Q: The target is a MoaD/ThiS family protein from a Deltaproteobacteria bacterium, with the sequence: MARVRVKLAGMIERRMVNQVYEEELEKELRLKELFERLDKKGGRSKRYFKQMLKLPIQPVLLINGEQSDLPEALEKVVKDGDEIALLMPMAGG

The starting nanobody, numbered sequentially like the target, is: QVQLVESGGGLVQAGGSLRLSCTASGRTDSVKVMAWFRQAPGKERDRVSAILLGYDYDWYHDSVKGRFTISRDNAKNTVYLQMNSLKPEDTAVYYCAAYLTIGIASAGGTDYWGQGTQVTVSS

This is the structural model for those sequences.
Amino acid sequence: MARVRVKLAGMIERRMVNQVYEEELEKELRLKELFERLDKKGGRSKRYFKQMLKLPIQPVLLINGEQSDLPEALEKVVKDGDEIALLMPMAGG
Amino acid sequence: QVQLVESGGGLVQAGGSLRLSCTASGRTDSVKVMAWFRQAPGKERDRVSAILLGYDYDWYHDSVKGRFTISRDNAKNTVYLQMNSLKPEDTAVYYCAAYLTIGIASAGGTDYWGQGTQVTVSS
Repeated sequence: MARVRVKLAGMIERRMVNQVYEEELEKELRLKELFERLDKKGGRSKRYFKQMLKLPIQPVLLINGEQSDLPEALEKVVKDGDEIALLMPMAGG
Repeated sequence: QVQLVESGGGLVQAGGSLRLSCTASGRTDSVKVMAWFRQAPGKERDRVSAILLGYDYDWYHDSVKGRFTISRDNAKNTVYLQMNSLKPEDTAVYYCAAYLTIGIASAGGTDYWGQGTQVTVSS
């Protein structure tokens, strides 16, 4: 069982988003599968991970404070204690 | 090509508060992360907090979570560390650090350092 924390924050198509998720994973998931799981919990209009990953400007992905390259990092297996952040710049730029 | 100047250190009683400031000058548009480190006598320099400039992301060492807050004033190129509920264990020289790349703000990866400001917390 893995306990993970995910932060998603920044501007998505004129809307400032700030979401924090704390999850317990009973099975091994890749990062892309974790993001899909979190999007499904938010319902159709709140598919923020999918929306952010489709933007023309790539978000910043941090895993335990280190930047990881997209899209390759989406295949990484999520580990117990991981702190994950998917970030777009804040408004005002 | 980036200069960092810290201020706000001093002597304070346990339970008190201090606010540290770090003002950046020079080619500051290339700075991606600013962080605070501290070093107690005989110990290594440890990361206290960090802020990713332009993004909604900050980080705190577990020993200071809930007591310290990092923030930024974009207009002044200044980051702050608000230190509340200070303990004698917080006594250290506090250093401002700047990074030209996004990532873990480790001491070994730091691009620029300030000269440090002493914080002393008496019991």

A: All structures and binding outcomes here come from computation, not measurement.

Q: How does the nanobody fare with I104A/A107L, both in CDR3?

A: Predicted affinity falls sharply. In the starting design, our incumbent, I104 forms a backbone-to-backbone hydrogen bond with the target's G65, while A107 has no steady contact. The candidate cannot be placed reliably on the target. Alanine keeps the backbone atoms for that bond, so the trouble may be loop shape, though either replacement could be responsible.

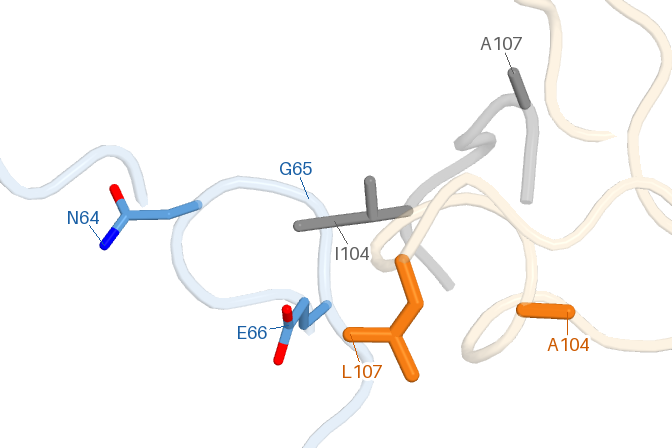
I104A/A107L is laid onto the earlier design's pose near the target's N64, G65 and E66, with old side chains gray, new ones orange and target residues blue. The close-ups each come from a single predicted structure, whose polar contacts are dashed; the text counts only contacts that most of the models share.

Q: What about L52K/I104L?

A: This candidate ranks far lower, and its binding mode is uncertain. The binder's L52, in CDR2, originally grazes the target's L62 and L87, so lysine would bring a charge to a greasy surface. Leucine at 104 keeps the size of isoleucine but moves its branch point, which might disturb the loop. The two effects cannot be separated.

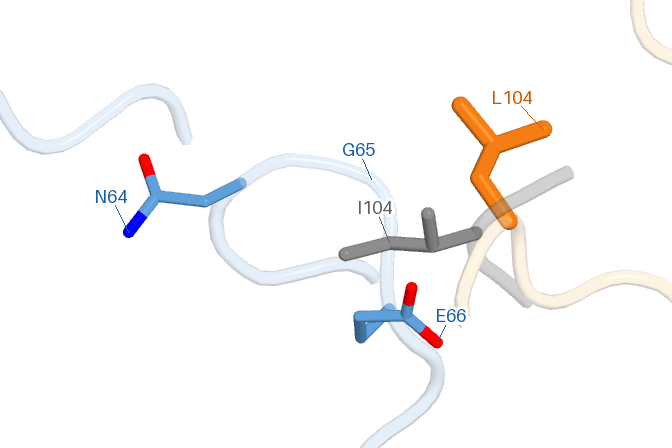
I104L is shown beside the target's N64, G65 and E66.

Q: What does G54I do in CDR2?

A: Predicted affinity is essentially unchanged, so the incumbent stays. With either glycine or isoleucine, the binder's backbone here hydrogen-bonds to the backbone of the target's M90. There is apparently room for a branched side chain, but it adds no contact.

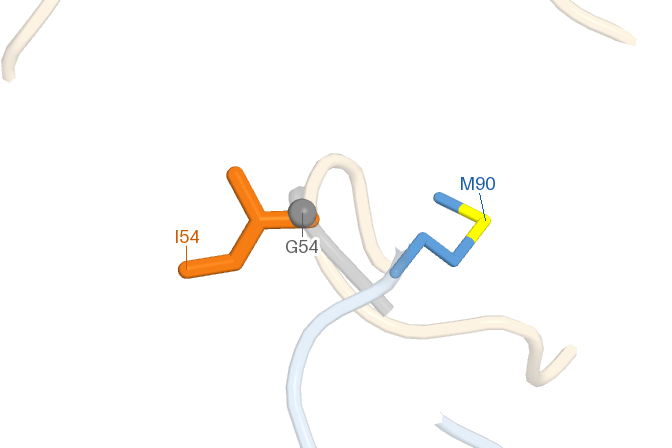
G54I is shown with the target's M90.

Q: And G54I/Y99R?

A: It ranks about level with the incumbent and is not kept. The binder's I54 again holds the backbone bond to the target's M90. Position 99, in CDR3, makes no steady contact as tyrosine or arginine, which may be why so different a side chain is tolerated.

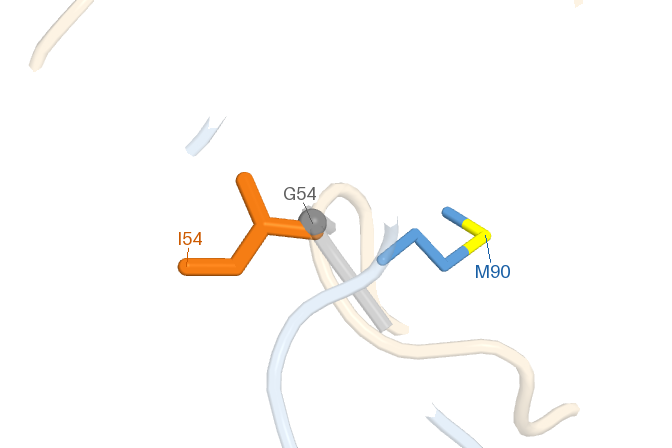
The G54I replacement appears next to the target's M90.

Q: How does Y55L turn out in CDR2?

A: It is expected to be a much weaker binder. The incumbent's Y55 lies against a hydrophobic patch formed by the target's V60, L87, M88 and P89. With leucine, no dependable pose emerges. Leucine is hydrophobic too, but shorter and not flat, so it probably cannot cover the patch as the ring does.

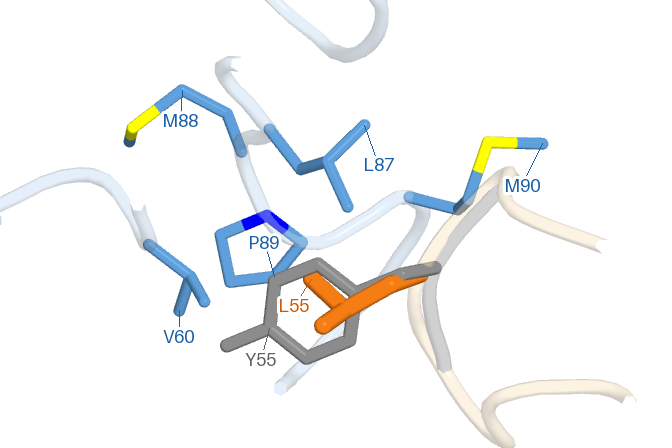
Y55L is shown among the target's V60, L87, M88, P89 and M90.

Q: What happens with Y55L/I104K?

A: The candidate is far inferior by the score, with no trustworthy placement on the target. It removes the binder's ring from the hydrophobic patch and puts a charge on the residue that bonds to the target's G65. Y55L does comparable harm alone, so this says little about the lysine.

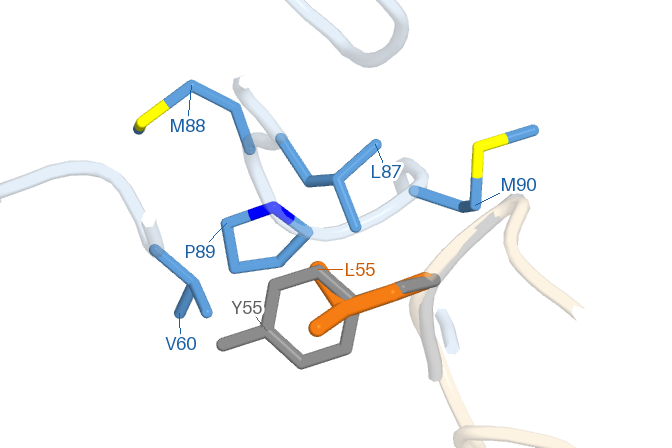
The Y55L replacement appears with the target's V60, L87, M88, P89 and M90.

Q: And Y55M?

A: Predicted affinity falls steeply, and the pose is unresolved. Methionine reaches farther than leucine and can bend to fit a surface, yet it does not stand in for tyrosine against the target's V60, L87, M88 and P89. A broad, rigid face seems to matter beyond hydrophobicity alone.

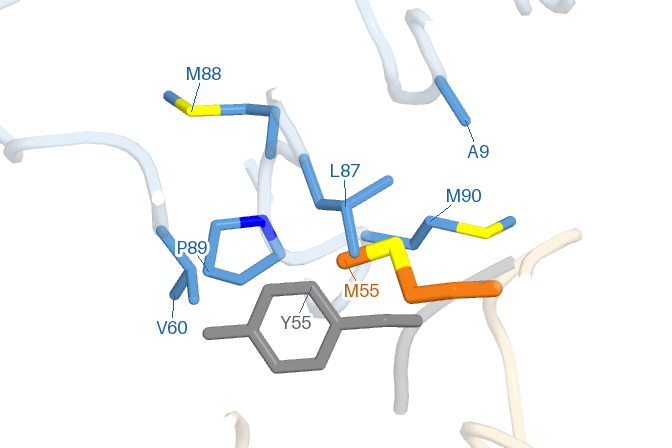
Y55M is shown near the target's A9, V60, L87, M88, P89 and M90.

Q: What comes of V33T, in CDR1?

A: It ranks higher and becomes the incumbent. Neither valine nor threonine makes steady contact with the target here, so the contacts do not explain the gain. Threonine has nearly the shape of valine, with a hydroxyl in place of a methyl, and might act indirectly on the binder's loops.

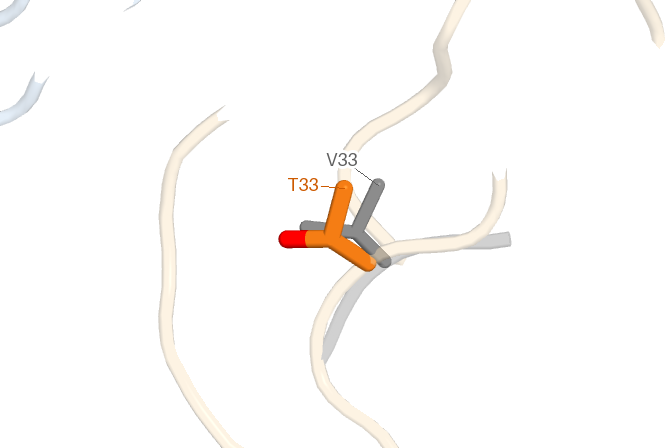
V33T is shown with no target residue close enough to be drawn.

Q: With V33T carried forward, what does L52Y/Y55N do?

A: The result is expected to be a far weaker binder, and its position on the target is uncertain. Small, polar asparagine replaces the binder's ring at the hydrophobic patch. A new ring at 52, where leucine only brushed the target's L62 and L87, does not make up for that and could itself cause crowding.

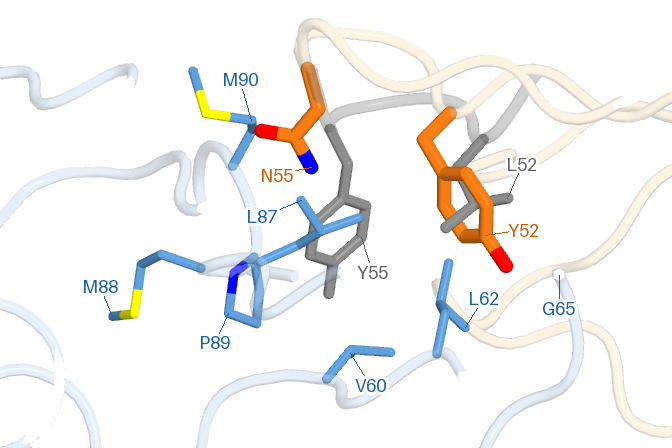
L52Y/Y55N is shown with the target's V60, L62, G65, L87, M88, P89 and M90.

Q: How about G54R/Y55S?

A: This pair ranks far below the incumbent and yields no reliable complex. Arginine adds bulk and charge where the binder's backbone meets the target's M90, and serine is too small to cover the neighboring patch. The earlier replacements at 55 make serine the likelier cause, but neither change is tested alone.

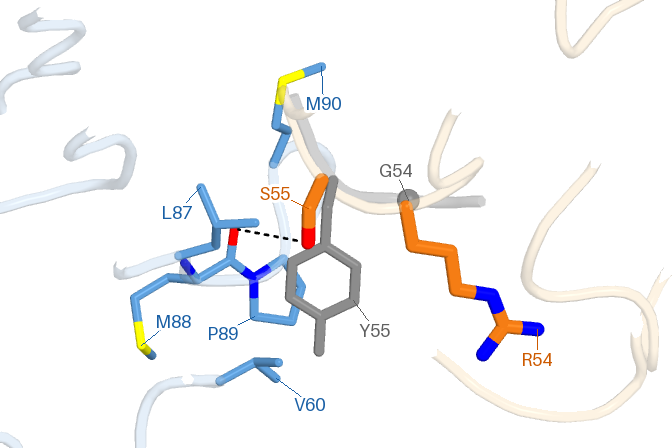
G54R/Y55S is shown beside the target's V60, L87, M88, P89 and M90.

Q: What is the effect of Y57L, also in CDR2?

A: Predicted affinity falls a long way. The binder's Y57 rests on the target's L62, A85 and L87, whereas leucine meets the target's K7 instead and the pose shifts. The binder's G54 loses its backbone bond to the target's M90, and its Y55 leaves the target's V60 and P89.

New contacts do form: the binder's Y55 touches the target's M90 and hydrogen-bonds to the M88 backbone, and the binder's W59 meets the target's N64. They do not compensate, which suggests that the ring at 57 helps seat the whole loop.

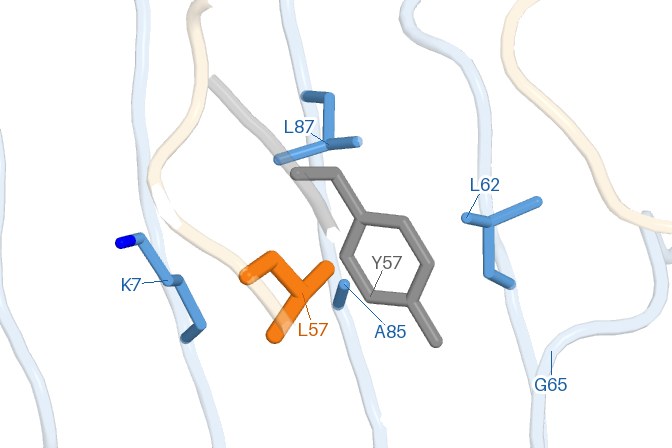
Y57L is shown with the target's K7, L62, G65, A85 and L87.

Q: What does D56N do, between the two tyrosines?

A: The ranking hardly moves, and the incumbent stays. The binder's D56 forms a salt bridge with the target's K7 and a hydrogen bond with its N18, and neutral asparagine loses both. It retains the backbone hydrogen bond to the target's K7 and the contact with A9 and M90. The charge thus seems dispensable, perhaps because water competes for such polar partners.

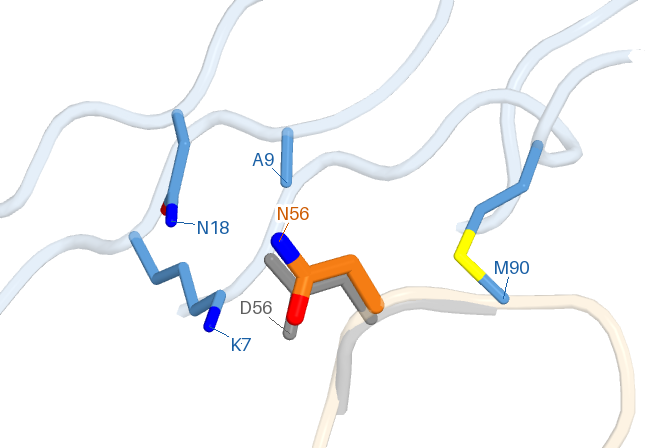
D56N is shown among the target's K7, A9, N18 and M90.

Q: And Y55A/D56G?

A: By the score it is greatly inferior, and no credible pose is found. The binder loses both its ring on the hydrophobic patch and the side chain that reaches the target's K7 and N18. Glycine may also loosen the loop. Since losing the ring could be enough, the cost of D56G remains unknown.

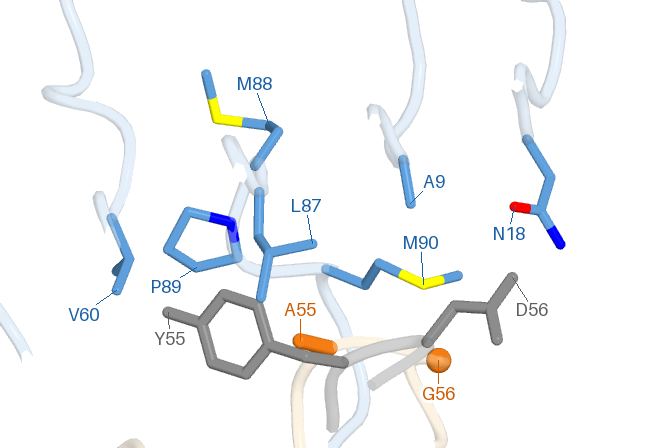
Y55A/D56G is shown with the target's A9, N18, V60, L87, M88, P89 and M90.

Q: Where does Y55R land?

A: It ranks much lower. Arginine nevertheless touches the same target residues as tyrosine, V60, L87, M88 and P89, and adds a hydrogen bond to the L87 backbone. Touching the same residues need not mean fitting them as well: a flexible, charged side chain is probably a poor substitute for a ring on this nonpolar surface.

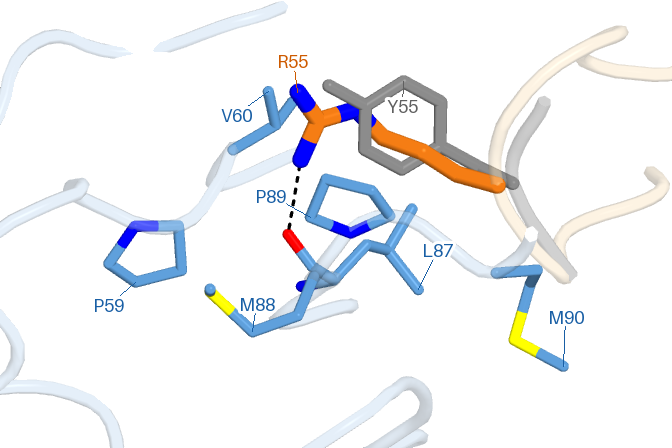
Y55R is shown against the target's P59, V60, L87, M88, P89 and M90.

Q: What about Y57H?

A: It is expected to be a weaker binder than the incumbent. Histidine keeps contact with the target's L87 but no longer reaches L62 or A85. The binder's D56 also loses its salt bridge to the target's K7 and its contact with A9. D56N gave up that salt bridge at no evident cost, so the smaller, more polar ring is the likelier problem. The drop is milder than with leucine, consistent with a preference for aromatic shape.

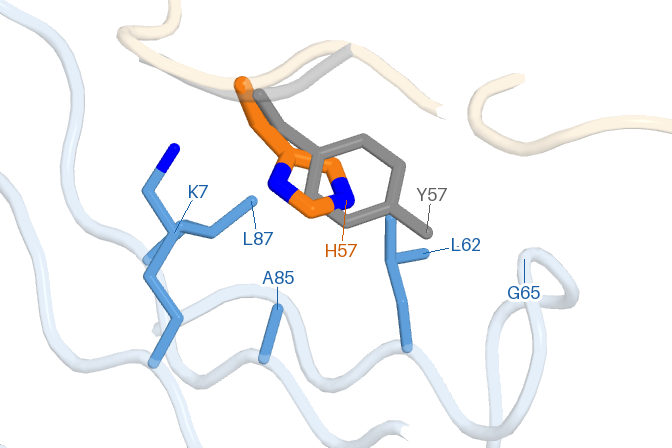
Y57H is shown near the target's K7, L62, G65, A85 and L87.

Q: How does G54I/G109N fare?

A: Predicted affinity rises, making this the new incumbent. The binder's I54 preserves the backbone bond to the target's M90, and the framework residue R72 now also leans against that methionine. Position 109, in CDR3, has no steady contact before or after. Replacing glycines may stiffen the loops, but the credit stays with the pair: G54I alone was neutral before V33T, and G109N is never tested alone.

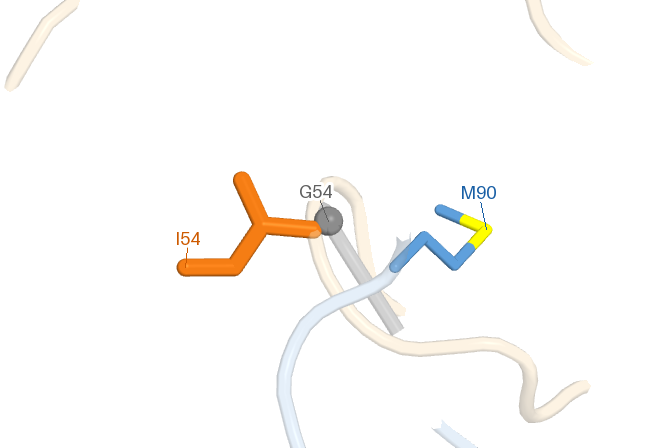
G54I is shown alongside the target's M90.

Q: On that background, what does Y57I do?

A: The candidate ranks far lower, with no convincing placement on the target. Isoleucine is short and branches next to the backbone, so it probably cannot span the target's L62, A85 and L87 as tyrosine does. As with leucine, hydrophobicity does not seem to be enough.

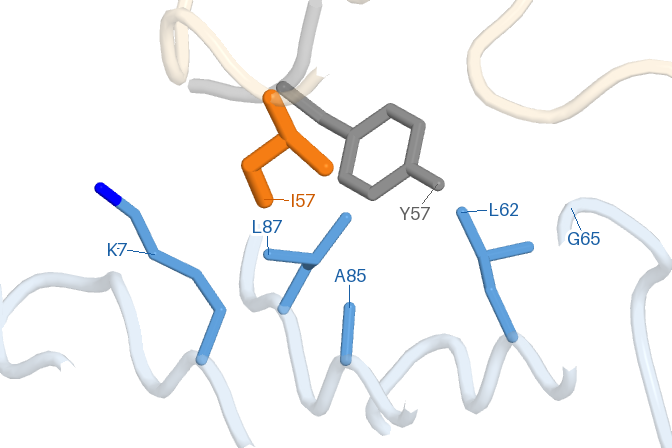
Y57I is shown beside the target's K7, L62, G65, A85 and L87.

Q: And I104A/G108E, in CDR3?

A: Predicted affinity falls. The incumbent's I104 both rests against the target's G65 and hydrogen-bonds to its backbone, while alanine only skims G65 and E66. The bulkier side chain may help hold the backbone in bonding position. Position 108 makes no steady contact either way, but an indirect effect of the glutamate cannot be excluded.

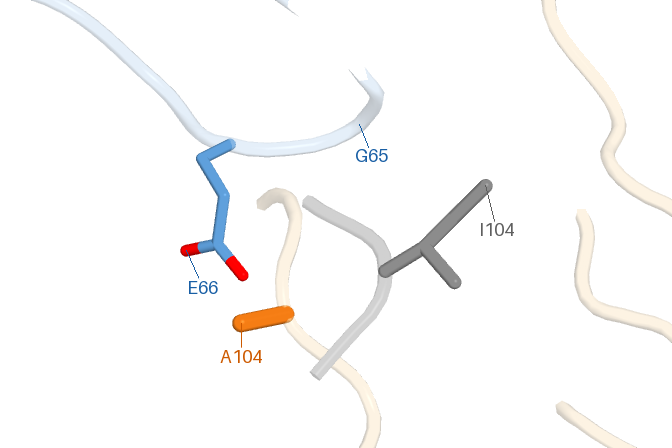
I104A is shown with the target's G65 and E66.

Q: Which design is best overall?

A: The one carrying V33T/G54I/G109N ranks far higher than the start and has a confidently predicted interface. Its sequence is: QVQLVESGGGLVQAGGSLRLSCTASGRTDSVKTMAWFRQAPGKERDRVSAILLIYDYDWYHDSVKGRFTISRDNAKNTVYLQMNSLKPEDTAVYYCAAYLTIGIASAGNTDYWGQGTQVTVSS

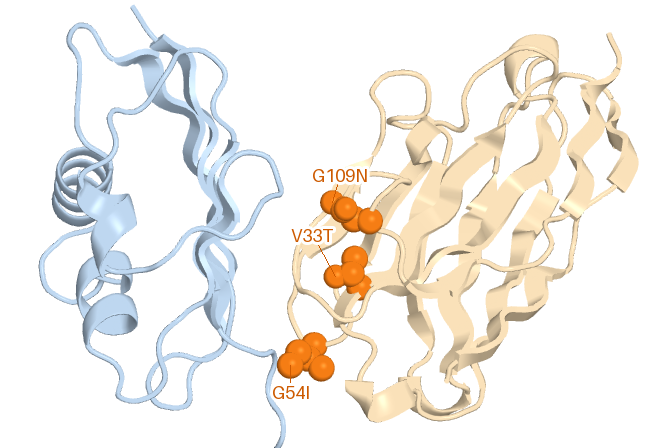
The whole final complex is shown with the target pale blue, the binder pale orange and the side chains that differ from the start as orange spheres.

Q: What does this target want from a binder?

A: The predictions favor large aromatic side chains on its hydrophobic strands. The binder's Y55 covers the target's V60, L87, M88 and P89, and its Y57 covers L62, A85 and L87. Between them, binder position 56 accepts aspartate or asparagine, both of which keep the backbone bond to the target's K7.

Around this core, binder position 54 bonds through its backbone to the target's M90 and tolerates glycine or isoleucine, with R72 adding contact in the best design. In CDR3, the binder's I102 rests on the target's V60 and its I104 bonds to G65. Keeping I104 and L52 is the cautious choice, since every candidate altering either ranks lower, though always with a second replacement.

The predictions argue against aliphatic, small polar or charged replacements at 55, and against leucine, isoleucine or histidine at 57. They favor leaving both tyrosines intact and making modest changes around them, such as V33T and the G54I/G109N pair.